The target is a GIY-YIG domain-containing protein from Pseudoalteromonas.

Target sequence: MAINSSKQENNQADTPQAMWFVYIVQTRLGHWYIGISTDVLKRFEQHQLGRGAKNLRGKQPLTLVFSTPVGNRSEATKLEIALKKLTKKQKQTWCERHQQVNYQHQATMQLNFADLMPN

Starting minibinder sequence: QEETEDERSAREIAQMTPEQQRERKIRFFRRNARTFVNQGDVTRAELQQFLRNFIGVAASFSLSPEDIRELALFLIRLYRAAQ

Co-folded model of the target and the binder:
Amino acid sequence: MAINSSKQENNQADTPQAMWFVYIVQTRLGHWYIGISTDVLKRFEQHQLGRGAKNLRGKQPLTLVFSTPVGNRSEATKLEIALKKLTKKQKQTWCERHQQVNYQHQATMQLNFADLMPN
Amino acid sequence: QEETEDERSAREIAQMTPEQQRERKIRFFRRNARTFVNQGDVTRAELQQFLRNFIGVAASFSLSPEDIRELALFLIRLYRAAQ
Repeated sequence: MAINSSKQENNQADTPQAMWFVYIVQTRLGHWYIGISTDVLKRFEQHQLGRGAKNLRGKQPLTLVFSTPVGNRSEATKLEIALKKLTKKQKQTWCERHQQVNYQHQATMQLNFADLMPN
Repeated sequence: QEETEDERSAREIAQMTPEQQRERKIRFFRRNARTFVNQGDVTRAELQQFLRNFIGVAASFSLSPEDIRELALFLIRLYRAAQ
């Protein structure tokens, strides 16, 4: 039996791959923090409890305002670095583009913002 | 224990059933909604922006359209109750 069941020839060949996400946390005062994780929900809860990143401690309550799957750790790190170089306005613009994609996804899920928003 | 935090987290998630993973995500997004609304003095414009992000983030975790709809309605009900 010569068939190799793995065809992964990239940086992480021959190991089970975890999906790495890039995510953005907003602090109580509206500041943005960018991070990467394979388990954004667990990492976010650590931040919320004051057990996560040092620069988020004391800035609760936090909200998770953006998250996207990226790929392997190297790919997620590259995106994290690129986003950290942006001004906050540039980050917001970048995320708004992703919000527009997510808005179109909402339409395919038959969600209608006008129907959801209170009068 | 020589396991990294990320390796342990991945192993713990891999041990969950699909329904356990779904319930974990639902609990998280309900808490995230409560945190947002409980900050107080949320304007309609702030709610609208948060709702867009909230739906997009939930979709990125592969929740079903029906689950996302129920989470969005939960957020709106919380907001209305806080007004």

All structures and changes in binding described here are computational predictions, unconfirmed by measurement.

## Mutant 1

Does p.Glu5Asn/p.Arg24Asn/p.Asn32Lys retain, exceed or fall short of the starting design's predicted binding?

It falls far short, so the start remains the working design. Binder Glu5 and Arg24 originally form salt bridges with target Lys42 and Asp39, and binder Asn32 hydrogen-bonds to the target's Leu64 backbone. Neutral asparagines cannot replace those bridges, but the mutant cannot be placed reliably on the target, leaving the cause uncertain.

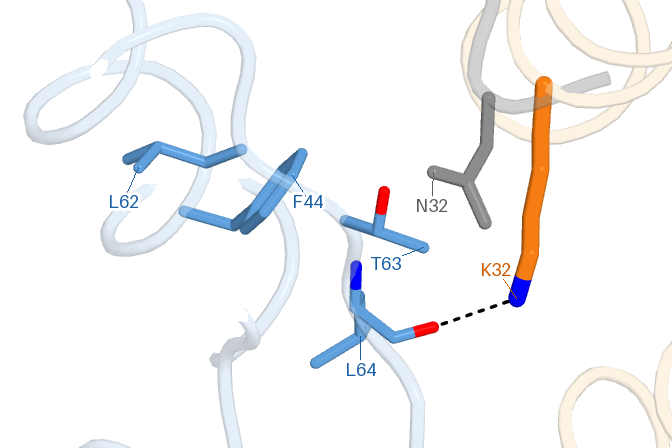
The p.Asn32Lys site, with the old side chain gray, the new one orange, and target Phe44, Leu62, Thr63 and Leu64 blue. These views use one predicted model apiece and draw its polar contacts as dashes; a bond that most other predictions lack is treated as absent in the text.

## Mutant 2

Does p.Ser9Ile compromise binding relative to the working design?

No, predicted binding is about the same, and the replacement is not kept. Isoleucine gives up serine's hydrogen bond and packing with target Asp39 and finds no steady partner, suggesting that this helix 1 contact is dispensable.

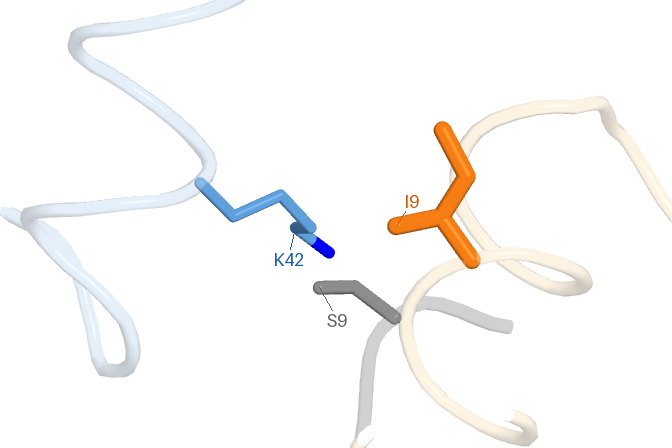
The p.Ser9Ile site near target Lys42, with the old binder overlaid on the new pose.

## Mutant 3

Imagine the working design with p.Arg31Tyr/p.Arg44His/p.Ile76Phe. How would its affinity compare?

Predicted affinity is lower, and the mutant is dropped. Binder Phe76 extends its packing from target Leu116 to Met117 and Pro118. However, binder position 31 loses its salt bridge to target Glu45, and position 44 its hold on target Met117 and the Pro118 backbone. These losses may outweigh the added packing.

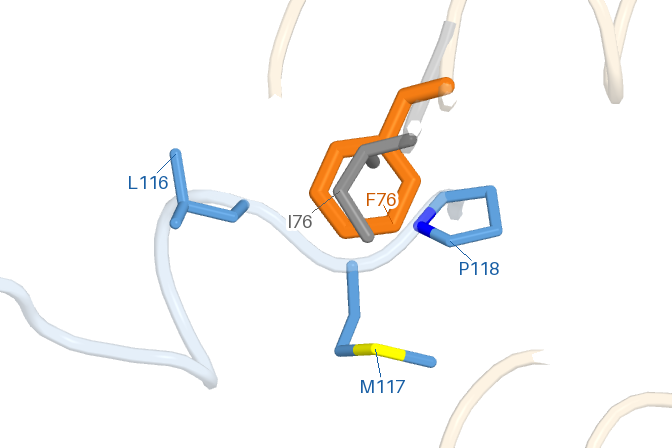
The p.Ile76Phe site with target Leu116, Met117 and Pro118.

## Mutant 4

Does p.Arg8Gly/p.Arg24Tyr/p.Gln48Glu retain, exceed or fall short of the working design's predicted binding?

It exceeds it and becomes the working design. Binder Tyr24 trades the salt bridge with target Asp39 for packing against Leu41. Binder Glu48 keeps target Met117 and adds Phe113, while position 8 has no steady contact before or after. Broader nonpolar contact may help, though no single replacement can be credited.

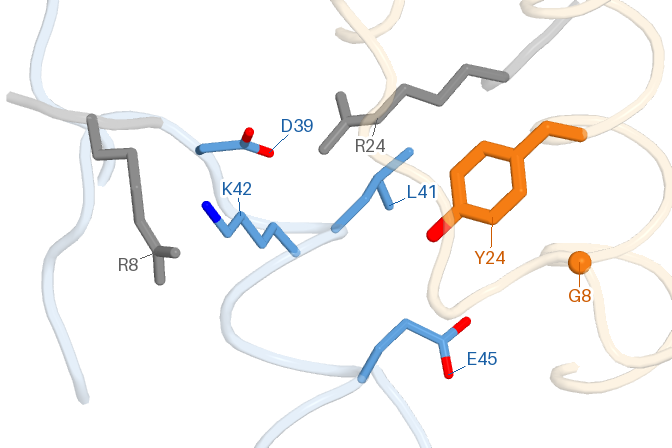
The p.Arg8Gly/p.Arg24Tyr sites with target Asp39, Leu41, Lys42 and Glu45.

## Mutant 5

Does p.Tyr24Arg/p.Arg44Glu compromise binding?

Yes, predicted binding weakens, and the working design stands. Binder Arg24 regains its bridge to target Asp39 while still touching Leu41. Binder Glu44 only grazes the target's tail, losing arginine's packing against Met117 and its bond to the Pro118 backbone, which makes it the likelier culprit.

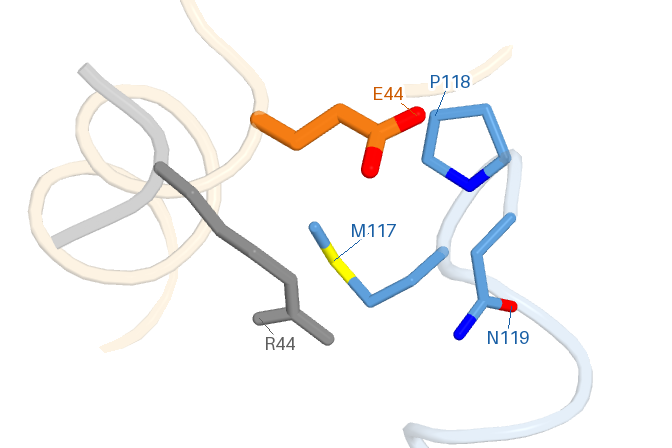
The p.Arg44Glu site with target Met117, Pro118 and Asn119.

## Mutant 6

Suppose the working design gains p.Tyr24Arg/p.Asn53Tyr. How would its affinity compare?

Predicted affinity is higher, and both replacements carry forward. Binder position 53 leaves target Gln99 for Trp32 and Val65, nonpolar surfaces suited to an aromatic ring. The binder shifts, and its Arg24 and Ser9 both engage target Asp39. Either site could contribute.

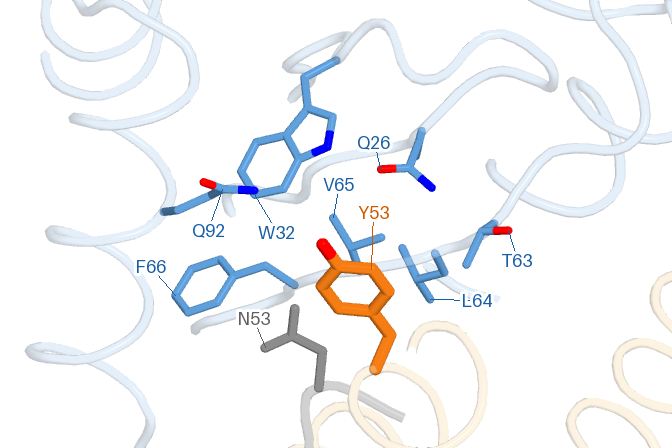
The p.Asn53Tyr site among target residues including Trp32 and Val65.

## Mutant 7

Does p.Glu3Asp/p.Tyr53Met match, exceed or fall short of the working design's predicted binding?

It falls short and is set aside. Binder position 3 has no steady target contact either way, and Met53 touches target Trp32 and Val65 just as tyrosine does. The contacts do not explain the decline, though a rigid ring may fit better than a flexible chain.

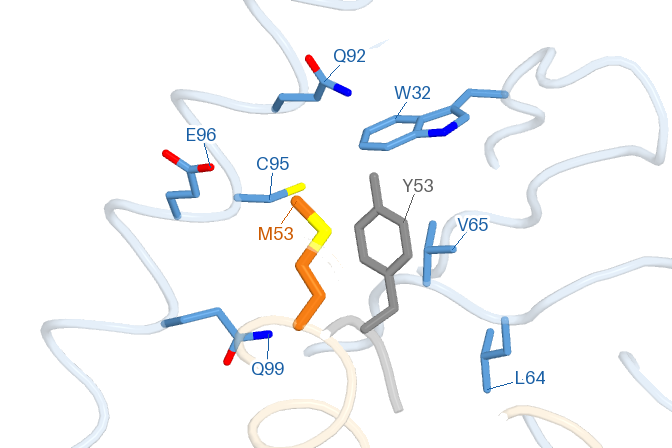
The p.Tyr53Met site among target residues including Trp32, Val65 and Gln99.

## Mutant 8

Does p.Ser9Glu/p.Arg44Glu/p.Tyr53Asn compromise binding?

Yes, the predicted loss is large, and none is kept. In a shifted pose, binder Asn53 loses target Trp32 and only brushes Val65, while binder Glu44 loses the bond to the target's Pro118 backbone. Binder Glu9 leaves target Asp39 for a salt bridge with Lys42, which apparently cannot compensate.

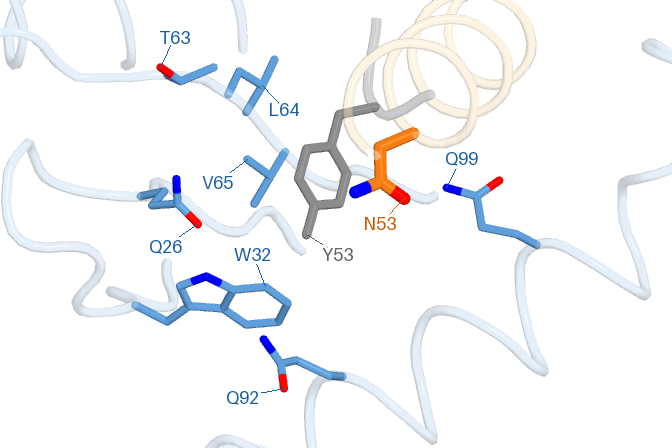
The p.Tyr53Asn site among target residues including Trp32, Val65 and Gln99.

## Mutant 9

Imagine a version differing only by p.Ile13Leu/p.Phe28Leu. How would its affinity compare?

Predicted affinity is far lower, so the working design stays. Binder position 13 still touches target Asp39. In helix 2, Phe28 spans target Leu41, Phe44 and Leu64, whereas leucine reaches only Leu41. Poorer coverage of this hydrophobic patch is the likely cause, although neither replacement is tested alone.

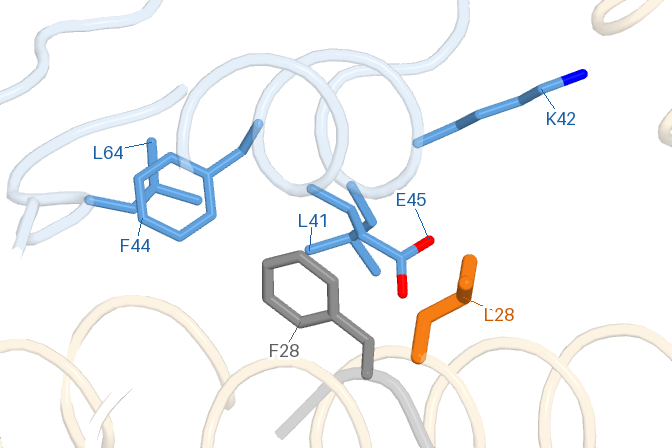
The p.Phe28Leu site among target residues including Leu41, Phe44 and Leu64.

## Mutant 10

Does p.Asp6Met/p.Phe50Leu/p.Ile68Ser retain, exceed or fall short of the working design's predicted binding?

It falls short and is dropped. Binder Asp6 hydrogen-bonds to target Ser37 and Thr38, whereas methionine rests against target Gln46 in a shifted pose. Binder Leu50 still touches target Thr63, and Ser68 swaps packing for a hydrogen bond with target His105. Both the lost aspartate bonds and the reduced hydrophobic bulk may matter.

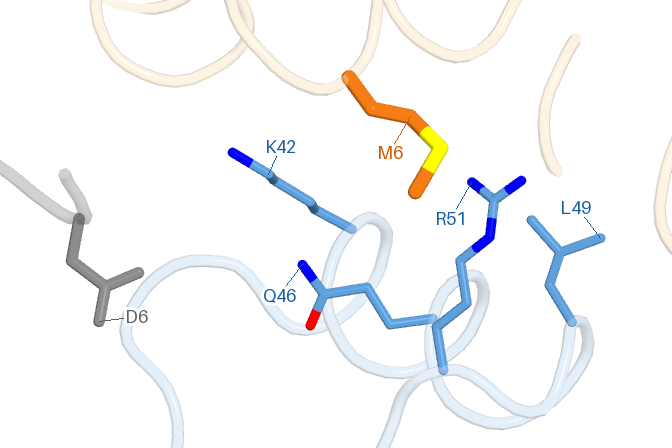
The p.Asp6Met site near target Lys42 and Gln46, with the old binder overlaid on the new pose.

## Mutant 11

Does p.Glu5Asp/p.Tyr79Leu compromise binding?

No, predicted binding roughly matches that of the working design, which stays. The shorter binder Asp5 loses the salt bridge to target Lys42, and position 79 moves from target Pro118 to Leu116. The pose shifts, and new contacts, such as binder Lys25 against target Leu41, may offset the losses.

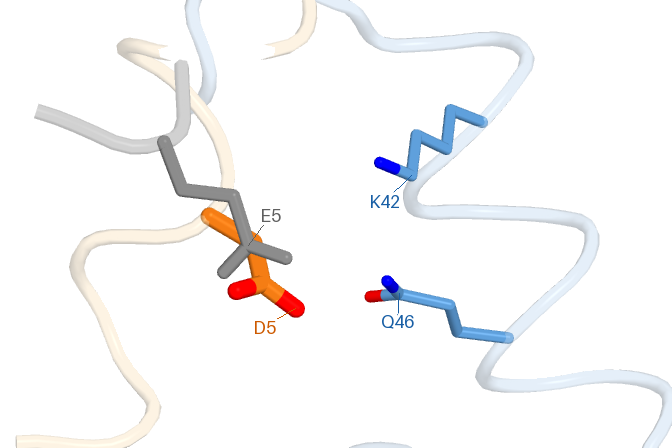
The p.Glu5Asp site with target Lys42 and Gln46.

## Mutant 12

Picture the working design with p.Asn32Gln alone. How would its affinity compare?

Predicted affinity is higher, making this the working design. Binder Asn32 only skims target Phe44 and Leu62. Glutamine, one methylene longer, packs against Phe44 and hydrogen-bonds to target Glu45 and Gln48. The extra reach probably brings the same amide group within range of these partners.

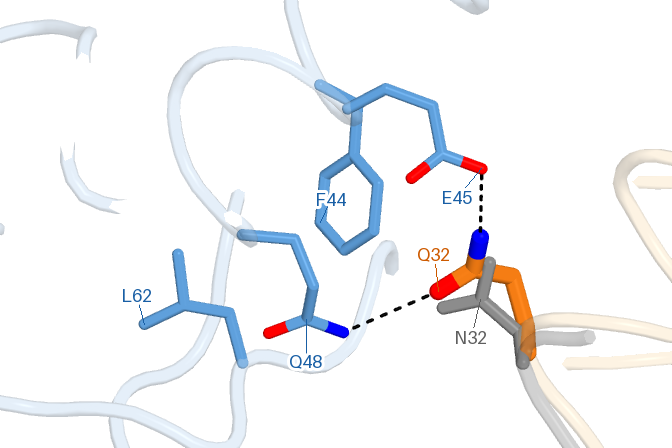
The p.Asn32Gln site with target Phe44, Glu45, Gln48 and Leu62.

## Mutant 13

Does p.Leu51Phe/p.Ala59Phe/p.Ser60Arg retain, exceed or fall short of the working design's predicted binding?

It roughly retains it and is not adopted. Binder Phe51 adds target Phe113, and binder Phe59 lies against target Asn102 and His105. Position 60 moves its hydrogen bond from the backbone of target Ser67 to that of His98, while binder Val57 loses target Phe66. Gains and losses along helix 3 seem to cancel.

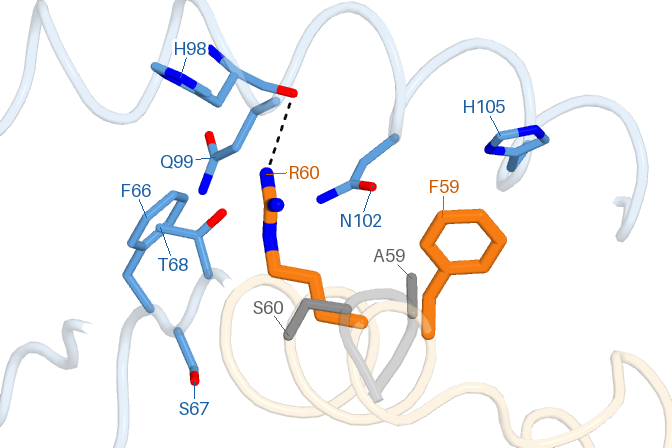
The p.Ala59Phe/p.Ser60Arg sites among target residues including Ser67, His98, Asn102 and His105.

## Mutant 14

Does p.Thr35Asp/p.Val57Leu/p.Ala59Glu compromise binding?

Yes, predicted binding declines, and the mutant is discarded. Binder Leu57 keeps target Leu64 and Phe66 but exchanges Val65 for Ser67. Binder Glu59 bonds to the target's His105 backbone, Asp35 stays peripheral, and Gln32 loses its bond to target Gln48. Altered strand packing or added negative charge could be responsible.

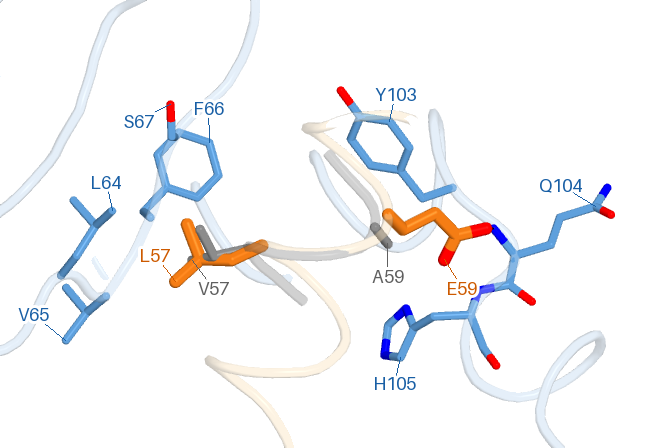
The p.Val57Leu/p.Ala59Glu sites among target residues including Leu64, Val65, Phe66 and His105.

## Mutant 15

Imagine the working design with p.Gln32His/p.Arg80Leu. How would its affinity compare?

Predicted affinity is comparable, and neither replacement is kept. Binder His32 still touches target Phe44, adds Thr63, and bonds to the Leu64 backbone instead of Glu45 and Gln48. Binder position 80 lets go of target Pro118. Histidine seems to offer an alternative set of polar contacts.

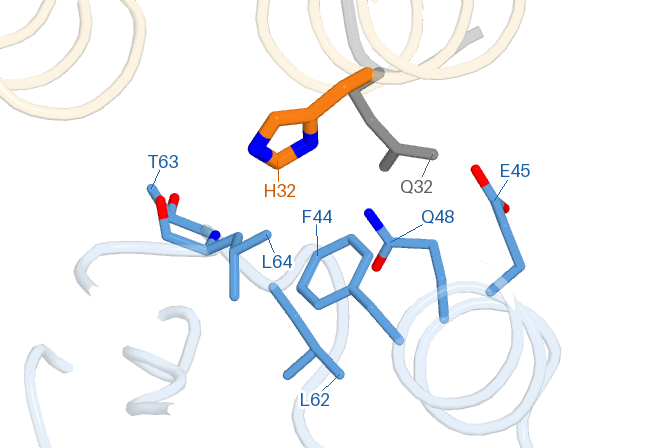
The p.Gln32His site among target residues including Phe44, Glu45, Gln48 and Leu64.

## Mutant 16

Does p.Leu47Met/p.Phe50Leu match, exceed or fall short of the working design's predicted binding?

It falls short and is dropped. Binder Met47 gains a contact with target Met117, but Leu50 scarcely reaches target Thr63, against which phenylalanine packs. Both mutants containing Leu50 fare worse, suggesting a preference for the ring, though neither isolates it.

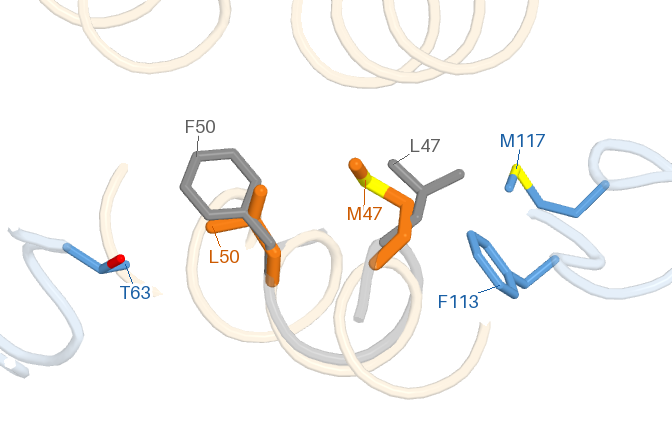
The p.Leu47Met/p.Phe50Leu sites with target Thr63, Phe113 and Met117.

## The final design

Mutant 12 is the best overall, with predicted binding far better than the start's. It carries p.Arg8Gly/p.Asn32Gln/p.Gln48Glu/p.Asn53Tyr, position 24 having returned to arginine.

Final sequence: QEETEDEGSAREIAQMTPEQQRERKIRFFRRQARTFVNQGDVTRAELEQFLRYFIGVAASFSLSPEDIRELALFLIRLYRAAQ

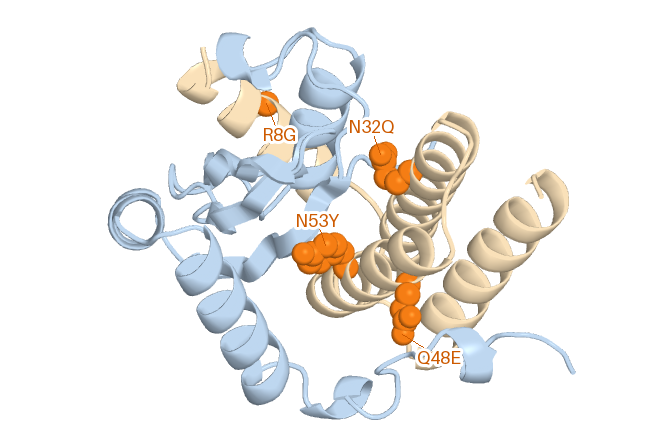
The final complex, with the target pale blue, the binder pale orange and side chains that differ from the start as orange spheres.

## What this target wants

The predictions favor a hydrophobic center: binder Phe28 over target Leu41, Phe44 and Leu64, with binder Phe61 also against Leu41. Along the target's Thr63 to Phe66 strand, they favor aromatic rings at binder positions 50 and 53 and a compact valine at 57.

Around that center they favor matched polar groups: binder Asp6 for target Ser37 and Thr38, binder Arg24 and Arg31 for target Asp39 and Glu45, and binder Gln32 for target Glu45 and Gln48. Tyrosine at 24 and histidine at 32 also appear tolerated, as does isoleucine at 9.

The predictions argue against replacing the rings at binder positions 28, 50 and 53, or stripping out several polar contacts together. Every mutant that replaces binder Arg44 also fares worse. These cautions rest on combined replacements, so each position's share remains an inference.